The target is a phage protein, with this sequence: MAKYRKKPVEVEAFLFDVDPAPDWFIEKTNSREIVLGYEMDSVFCLIPTLEGQMYGSAGDYIIKGIQGEIYPCKADIFEATYEKVE

The starting nanobody, numbered sequentially rather than by an antibody scheme: QVQLQESGGGLVQAGGSLRLSCAASGNTLSYFGLGWYRQAPGKEREFVAAINRGLITSYADSVKGRFTISRDNAKNTVYLQMNSLKPEDTAVYYCASTVVDYWGQGTQVTVSS

Computed backbone of the complex, before any changes:
């Protein structure tokens, strides 16, 4: 079985409902392409992707990938696998 | 309808303090993060500070240590305590949602030398 190494890439990301959302996210919430909701004591967003609808909770990172795809990632997973480049 | 109403702006001497308030009405905005942005004449709006319902805060580097954002969830109100004000802080301050394009009408803060 062949081994592969992932190409390094830089993405844009922010903490949902912690950081101010960037324009590329706001465009989607304004159009309701990304749906915002509230349940119990927390908020969520529903993000359509080519692989299905994904659920983002407050404090998750929201990532804009290199092809413009938007998806959520748990904060501990993101922080274990990404580093800030600024 | 959802509405954000700012108050507390005014004229203050350099080194002085002001406290801005933002009252949110409507069920959706009471559950999401709210923040402050500012716009000086001839400049683009810039982020100042934000706070969510869980009281987690975020600050622009230019105001860290001088401004404190806080939130009273029972009153659906967010506050910005601005200390050690500088003429460079002169701007219209807007309360806004951090997750949708909802903005207040703004309150003027003028810091004289």
């Amino acid at each position: 079985m062949a081994k592969y190494r992932k190409k390094p890439v830089e993405v844009e990301a922010f903490l949902f409902d912690v950081d101010p959302a960037p324009d590329w996210f706001i465009e989607k919430t304004n159009s309701r392409e990304i749906v915002l909701g509230y349940e119990m004591d927390s908020v969520f967003c529903l993000i359509p992707t080519l692989e299905g609808q994904m659920y983002g909770s407050a404090g998750d990172y929201i990532i804009k990938g290199i092809q413009g795809e938007i998806y959520p990632c748990k904060a501990d997973i993101f922080e274990a696998t990404y580093e800030k480049v600024e | 309808q959802v509405q954000l109403q700012e108050s507390g702006g005014g004229l203050v001497q350099a080194g002085g303090s002001l406290r801005l308030s933002c009252a949110a009405s409507g069920n959706t905005l009471s559950y999401f993060g709210l923040g402050w942005y500012r716009q000086a004449p001839g400049k683009e709006r810039e982020f100042v500070a934000a706070i969510n319902r869980g009281l987690i805060t975020s600050y622009a580097d230019s105001v860290k240590g001088r401004f404190t954002i806080s939130r009273d969830n029972a009153k659906n109100t967010v506050y910005l305590q601005m200390n050690s004000l500088k003429p460079e802080d002169t701007a219209v301050y807007y309360c806004a949602s951090t997750v949708v394009d909802y903005w207040g009408q703004g309150t003027q803060v003028t810091v004289s030398s």

All structures here are predictions, and every outcome is computed from them rather than measured.

The first variant, Y31H+V100I, ranks better than the starting design. In the binder's CDR1, His31 rests against target Tyr38 as the tyrosine did, while Ile100 in CDR3, like the valine, only grazes target Ile26, Thr29, Asn30 and Leu36. The new contacts arise nearby: binder Asn27 meets target Tyr38, and binder Phe32 reaches target Phe16. The loop may be better seated, though neither swap can be credited alone. Both carry forward.

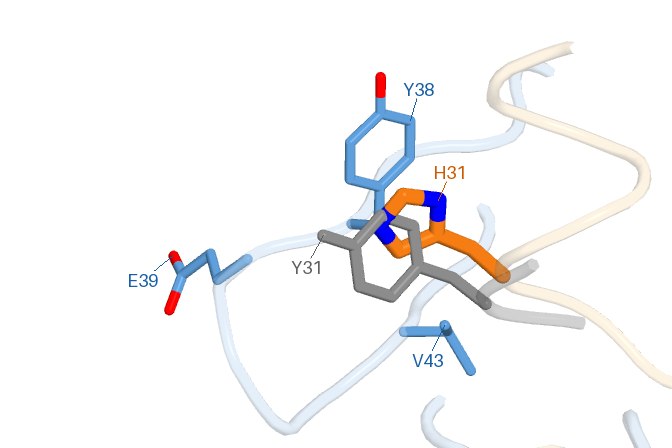
The Y31H swap beside target Tyr38, Glu39 and Val43, with the old side chain gray, the new one orange and target residues blue. These views use one predicted model apiece and draw its polar contacts as dashes; the description keeps to bonds found in a majority of the models.

H31F+L55G scores below the new running best. Binder Phe31 keeps target Tyr38 and adds Asp41, and position 55 in CDR2 has no lasting contact either way. Despite small gains elsewhere, binder Asn27 leaves target Tyr38 and binder Phe32 loses target Phe16 and Leu36. Giving up that hydrophobic packing plausibly outweighs the additions.

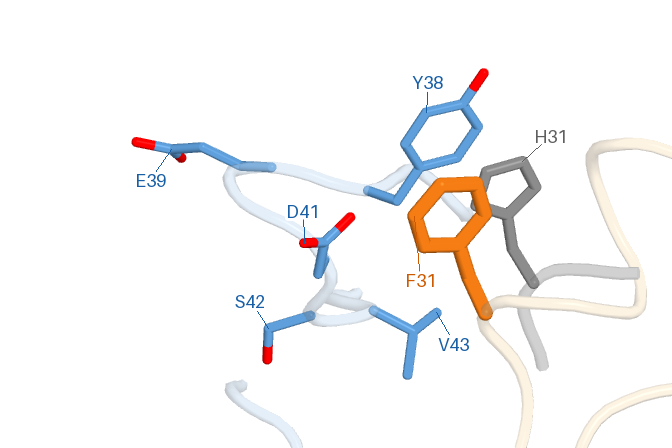
H31F with target Tyr38, Asp41 and Val43.

With G33K+I100Y, the design ranks far worse and has no reliable predicted pose. Binder Gly33 had hydrogen-bonded to target Asp17 through its backbone, and Ile100 had lain lightly against the helix carrying target Ile26. Both replacements are bulkier, so crowding is possible at either site.

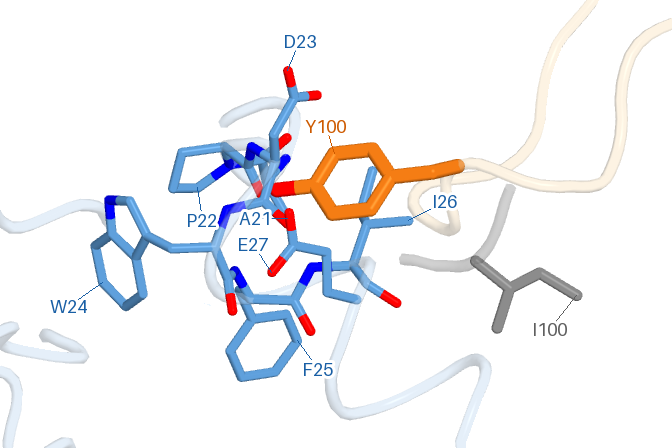
I100Y laid onto the earlier design's pose, near target Phe25, Ile26 and Glu27.

F32S+I100Q falls far below the running best. Binder Phe32 had covered target Phe16, Leu36 and Val43, whereas serine reaches only Val43. Binder Gln100 packs against target Leu36 and His31 gains target Met40 and Asp41, but the backbone hydrogen bond from binder Asp101 to target Asn30 disappears. A small polar residue seems a poor cover for this hydrophobic patch.

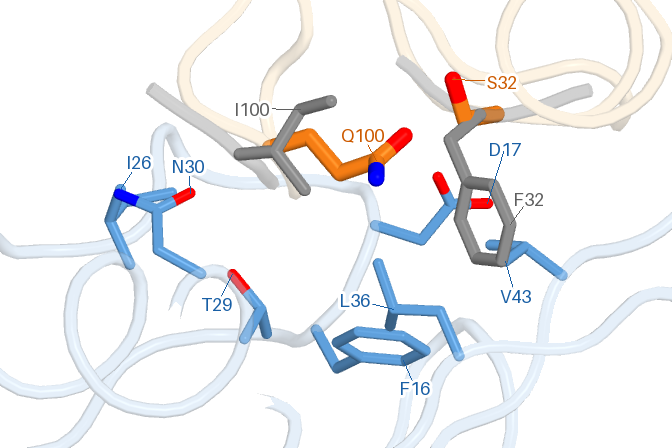
F32S+I100Q among target Phe16, Ile26, Leu36 and Val43.

N52D+V99L also ranks far worse, and the model cannot place it with confidence. In CDR2, binder Asn52 had packed against target Asp17 and hydrogen-bonded to its backbone; binder Val99 had touched target Leu36 and bonded to Thr29. Aspartate at 52 would set one negative charge beside another, a plausible liability, but the pairing leaves leucine's effect unknown.

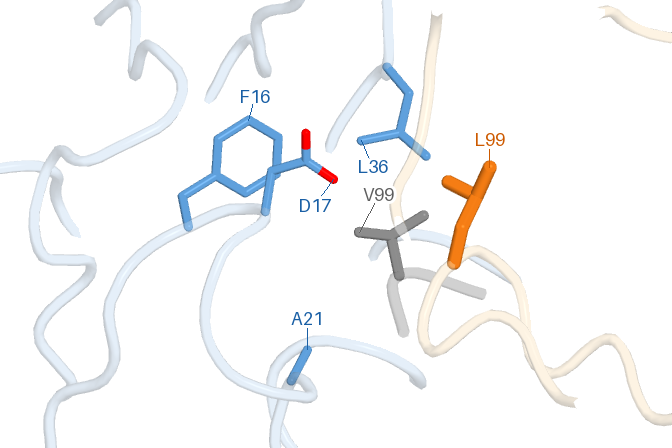
V99L overlaid on the earlier design's pose, with target Phe16, Asp17 and Leu36.

The next variant, N52G+T98V, scores far below the running best and gives no dependable pose. Glycine removes the binder amide that engaged target Asp17. Valine keeps the shape of binder Thr98, which lay against target Pro20 and shared a backbone hydrogen bond with Ala21, but lacks its hydroxyl. Either loss could matter.

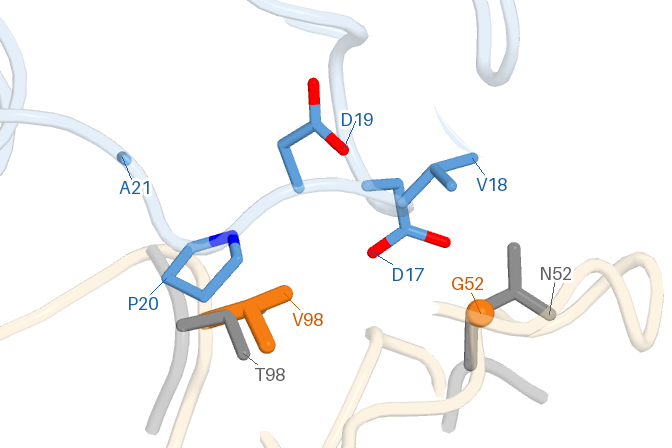
N52G+T98V along the target loop from Asp17 to Ala21.

F32Y+N52A ranks far worse, again without a trustworthy pose. Tyrosine adds a hydroxyl to the binder ring that sat on target Phe16, Leu36 and Val43, and alanine cannot supply the side-chain hydrogen bond to target Asp17. Three different replacements of binder Asn52 have now accompanied this result, which suggests that its amide matters.

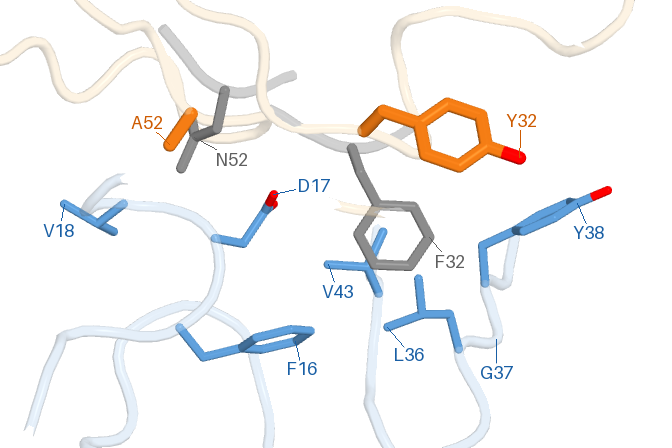
F32Y+N52A placed on the earlier design's pose, near target Phe16, Asp17, Leu36 and Val43.

F32V+R53H scores far below the running best. Binder Val32 touches target Tyr38 and Val43 but misses Phe16 and Leu36. Binder His53 bonds to the backbone of target Asp41, where arginine had no steady partner. Binder Val99 shifts toward target Phe16 and Asp17, while CDR3 loses its bonds to target Thr29 and Asn30. Hydrophobicity at 32 may be insufficient without the ring's reach.

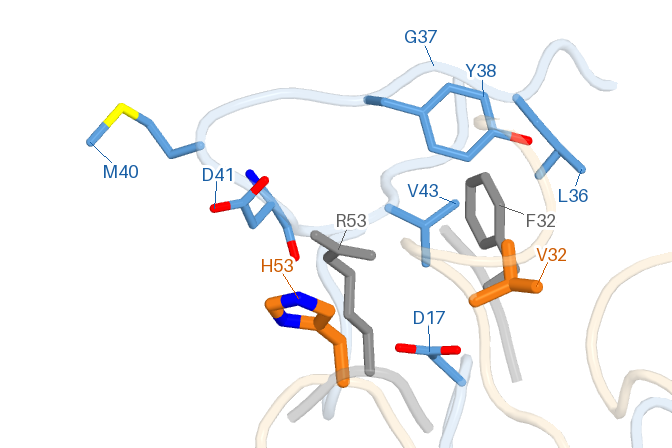
F32V+R53H with target Leu36, Tyr38, Asp41 and Val43.

H31Y+D101Y ranks worse. Binder Tyr101 keeps the backbone bond to target Asn30, hydrogen-bonds to Asp23 and spreads over Ile26 and Glu27. The restored binder Tyr31 still meets target Tyr38, but binder Asn27 loses that contact, as it did with phenylalanine at 31. This may favor histidine there, though the contacts do not explain why the broader CDR3 surface fails to compensate.

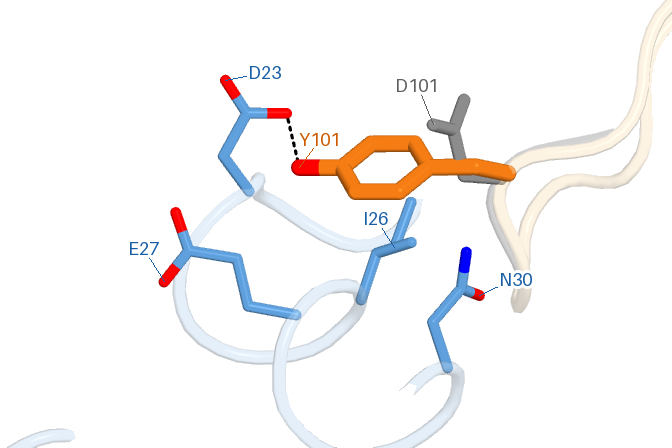
D101Y beside target Asp23, Ile26, Glu27 and Asn30.

G33Y+S58R lands far below the running best, with no convincing pose. Binder Gly33 had sat close to target Asp17, and Ser58 in CDR2 had brushed target Val18 and Pro20. As with the earlier lysine, a large side chain at 33 may not fit, although arginine could also crowd this target loop.

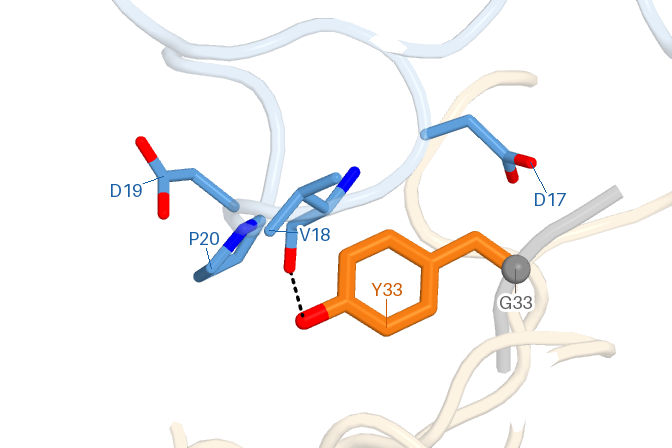
G33Y next to target Asp17, Val18, Asp19 and Pro20.

For I56P+V99T, the ranking is far worse and the placement uncertain. Binder Ile56 had packed against target Val18, and proline both shortens that side chain and constrains the CDR2 backbone. Threonine at binder position 99 brings a hydroxyl toward the nonpolar target Leu36. Both could be costly, and their effects cannot be separated.

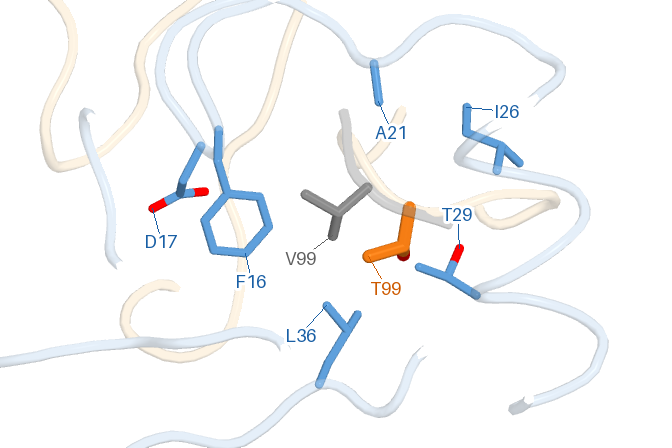
V99T superimposed on the earlier design's pose, with target Phe16, Thr29 and Leu36.

S30I+G33A scores above the running best. Binder position 30 makes no steady contact as serine or isoleucine. Binder Ala33 keeps the backbone hydrogen bond to target Asp17 and now packs against it too. A methyl group may fill a space too tight for lysine or tyrosine, though an indirect contribution from Ile30 remains possible. Both swaps join the running best.

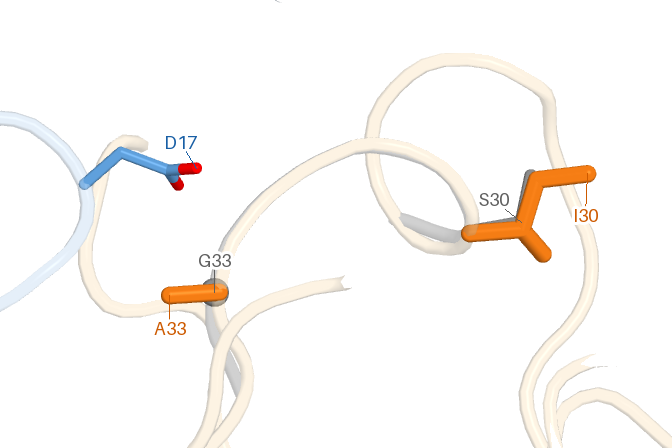
S30I+G33A with target Asp17.

F32M+I100V ranks worse than this updated design. Binder Phe32 had spanned target Phe16, Leu36, Gly37 and Val43, but methionine only skims Asp17 and Leu36. Binder Val100 stays peripheral. Although binder Arg53 and Val99 pick up contacts, the hydrogen bonds to target Tyr38, Thr29 and Asn30 are lost. A flexible chain appears to be a weak substitute for the flat ring.

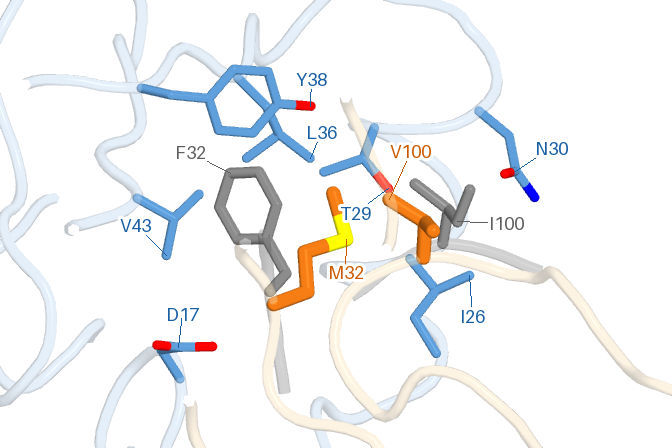
F32M+I100V among target Ile26, Asn30, Leu36 and Val43.

F32P+D101E scores far below the running best. Binder Glu101 adds a side-chain hydrogen bond to target Asn30, and binder Arg53 forms a salt bridge with target Asp41. However, binder Pro32 makes only glancing contact with the target, and binder Asn27 lets go of target Tyr38. The polar gains apparently cannot repay the lost packing in CDR1.

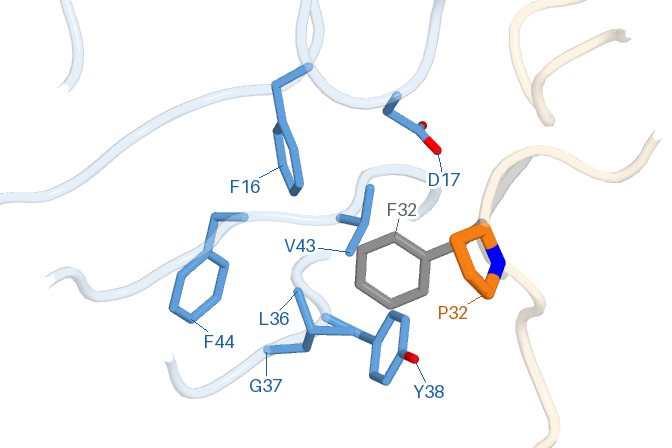
F32P facing target Phe16, Leu36, Gly37 and Val43.

The H31R+S58G variant ranks worse. Binder Arg31 stays against target Tyr38 and bonds to the backbone of Met40, but glycine forfeits the hydrogen bond that binder Ser58 makes to the backbone of target Val18 in the running best. Binder Asn27 also stops packing against target Tyr38, and Asp101 loses target Asn30. These scattered losses probably exceed the gain.

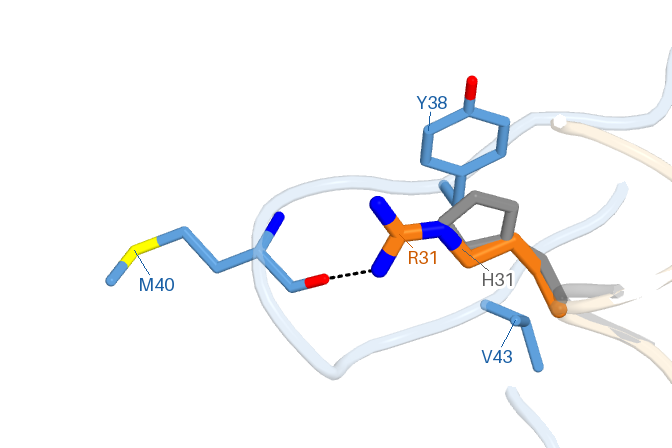
H31R near target Tyr38, Met40 and Val43.

F32L+T98F comes in far below the running best. Binder Phe98 preserves threonine's contacts with target Pro20 and Ala21, gaining no new partner for its bulk. Binder Leu32 retains only target Val43, and binder Asn27 loses target Tyr38. Shrunken coverage of the hydrophobic patch is again a likely cause, although Phe98 may contribute.

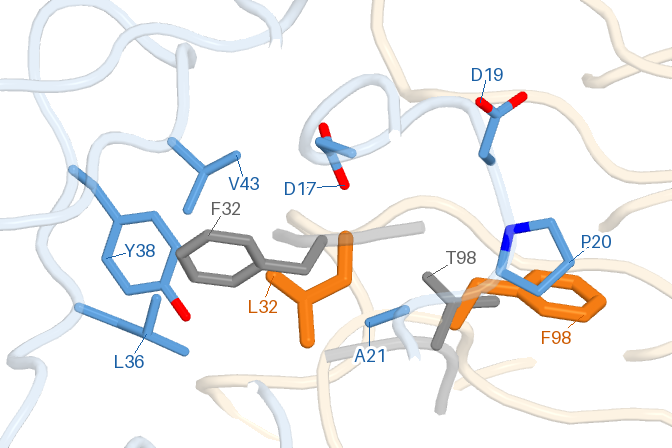
F32L+T98F with target Pro20, Ala21, Leu36 and Val43.

N52D+S58R ranks far worse, with no credible pose. It replaces the binder side chains that hydrogen-bond to the backbone of target Asp17 and Val18. Each swap gave the same result earlier with a different partner, so both remain suspect. This loop seems to suit compact, neutral polar groups.

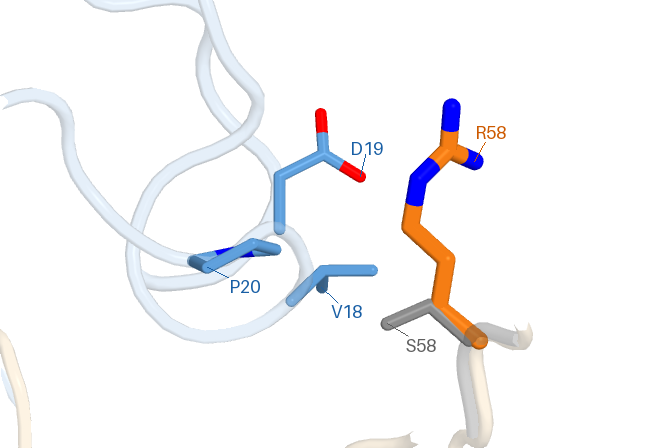
S58R set onto the earlier design's pose, beside target Val18, Asp19 and Pro20.

A33P+N52P scores far below the running best and cannot be positioned reliably. Both original binder residues packed against and hydrogen-bonded to target Asp17. Proline has no backbone NH to donate at 33 and no side-chain amide at 52, so it could disrupt this contact from both sides.

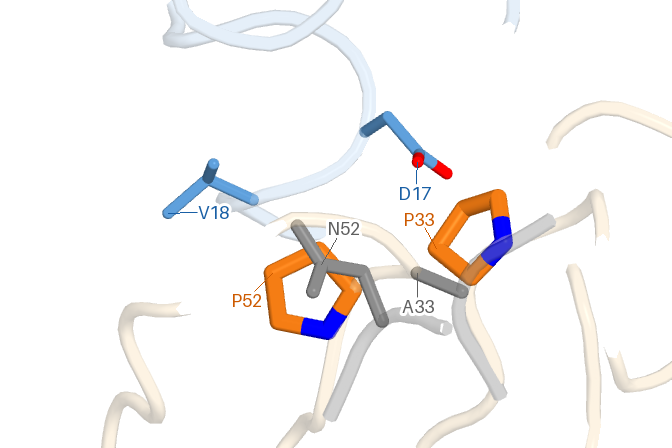
A33P+N52P laid over the earlier design's pose, with target Asp17 and Val18.

T28F+V99L ranks better than the running best. Binder Thr28 had hardly reached target Leu36, whereas Phe28 packs against Leu36 and Tyr38. Binder Leu99 keeps valine's contact with target Leu36 and backbone bond to Thr29, and extends to Phe16, Asp17 and Phe25. Binder Phe32 gives up target Phe16, and Asn27 trades packing on target Tyr38 for a backbone hydrogen bond. Fuller hydrophobic coverage plausibly explains the gain, and leucine's tolerance here points to N52D as the problem in their earlier pairing. Both swaps are kept.

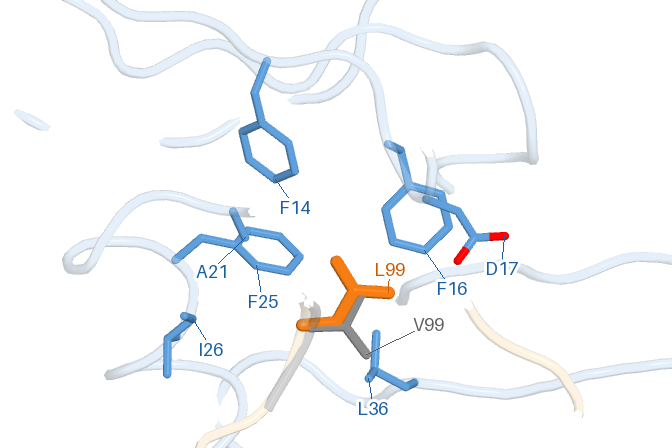
V99L among target Phe16, Asp17, Phe25 and Leu36.

This variant is the overall best. It carries T28F+S30I+H31 in place of the starting residues at 28, 30 and 31, together with G33A+V99L+V100I, and ranks far better than the start, with a confident predicted interface.

Its sequence is: QVQLQESGGGLVQAGGSLRLSCAASGNFLIHFALGWYRQAPGKEREFVAAINRGLITSYADSVKGRFTISRDNAKNTVYLQMNSLKPEDTAVYYCASTLIDYWGQGTQVTVSS

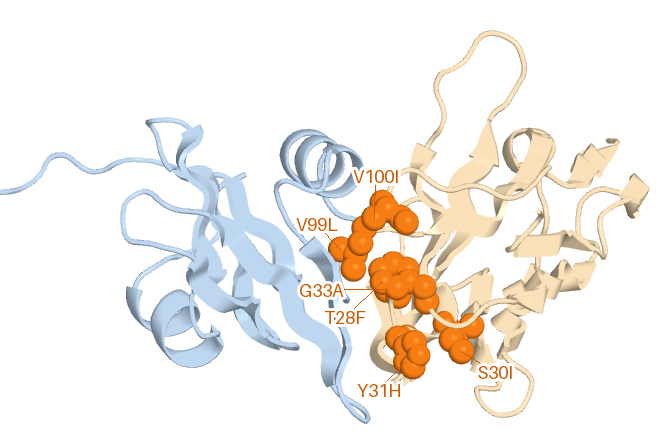
The whole final complex, with the target pale blue, the binder pale orange and side chains that differ from the start as orange spheres.

The predictions favor a binder that covers the target's hydrophobic patch of Phe16, Phe25, Leu36 and Val43, with phenylalanine at binder positions 28 and 32 and leucine at 99. Every variant replacing Phe32 ranks worse, whether the substitute is polar, aliphatic or tyrosine. At the edge of the patch, target Tyr38 suits binder His31 for packing and Asn27 for hydrogen bonding.

Along the target loop from Asp17 to Ala21, they favor a close fit: a small alanine at binder position 33, the neutral amide of Asn52, the hydroxyl of Ser58, and Ile56, framework Phe47 and Thr98 against target Val18 and Pro20. The binder's CDR3 backbone should keep its hydrogen bonds to target Ala21, Thr29 and Asn30.

The swaps to avoid, as inferred from paired changes, are bulk at binder positions 33 and 58, any replacement of Asn52, and proline at the contact positions tried. Extra contacts with target Met40 or Asp41 are not predicted to make up for weaker packing at the center.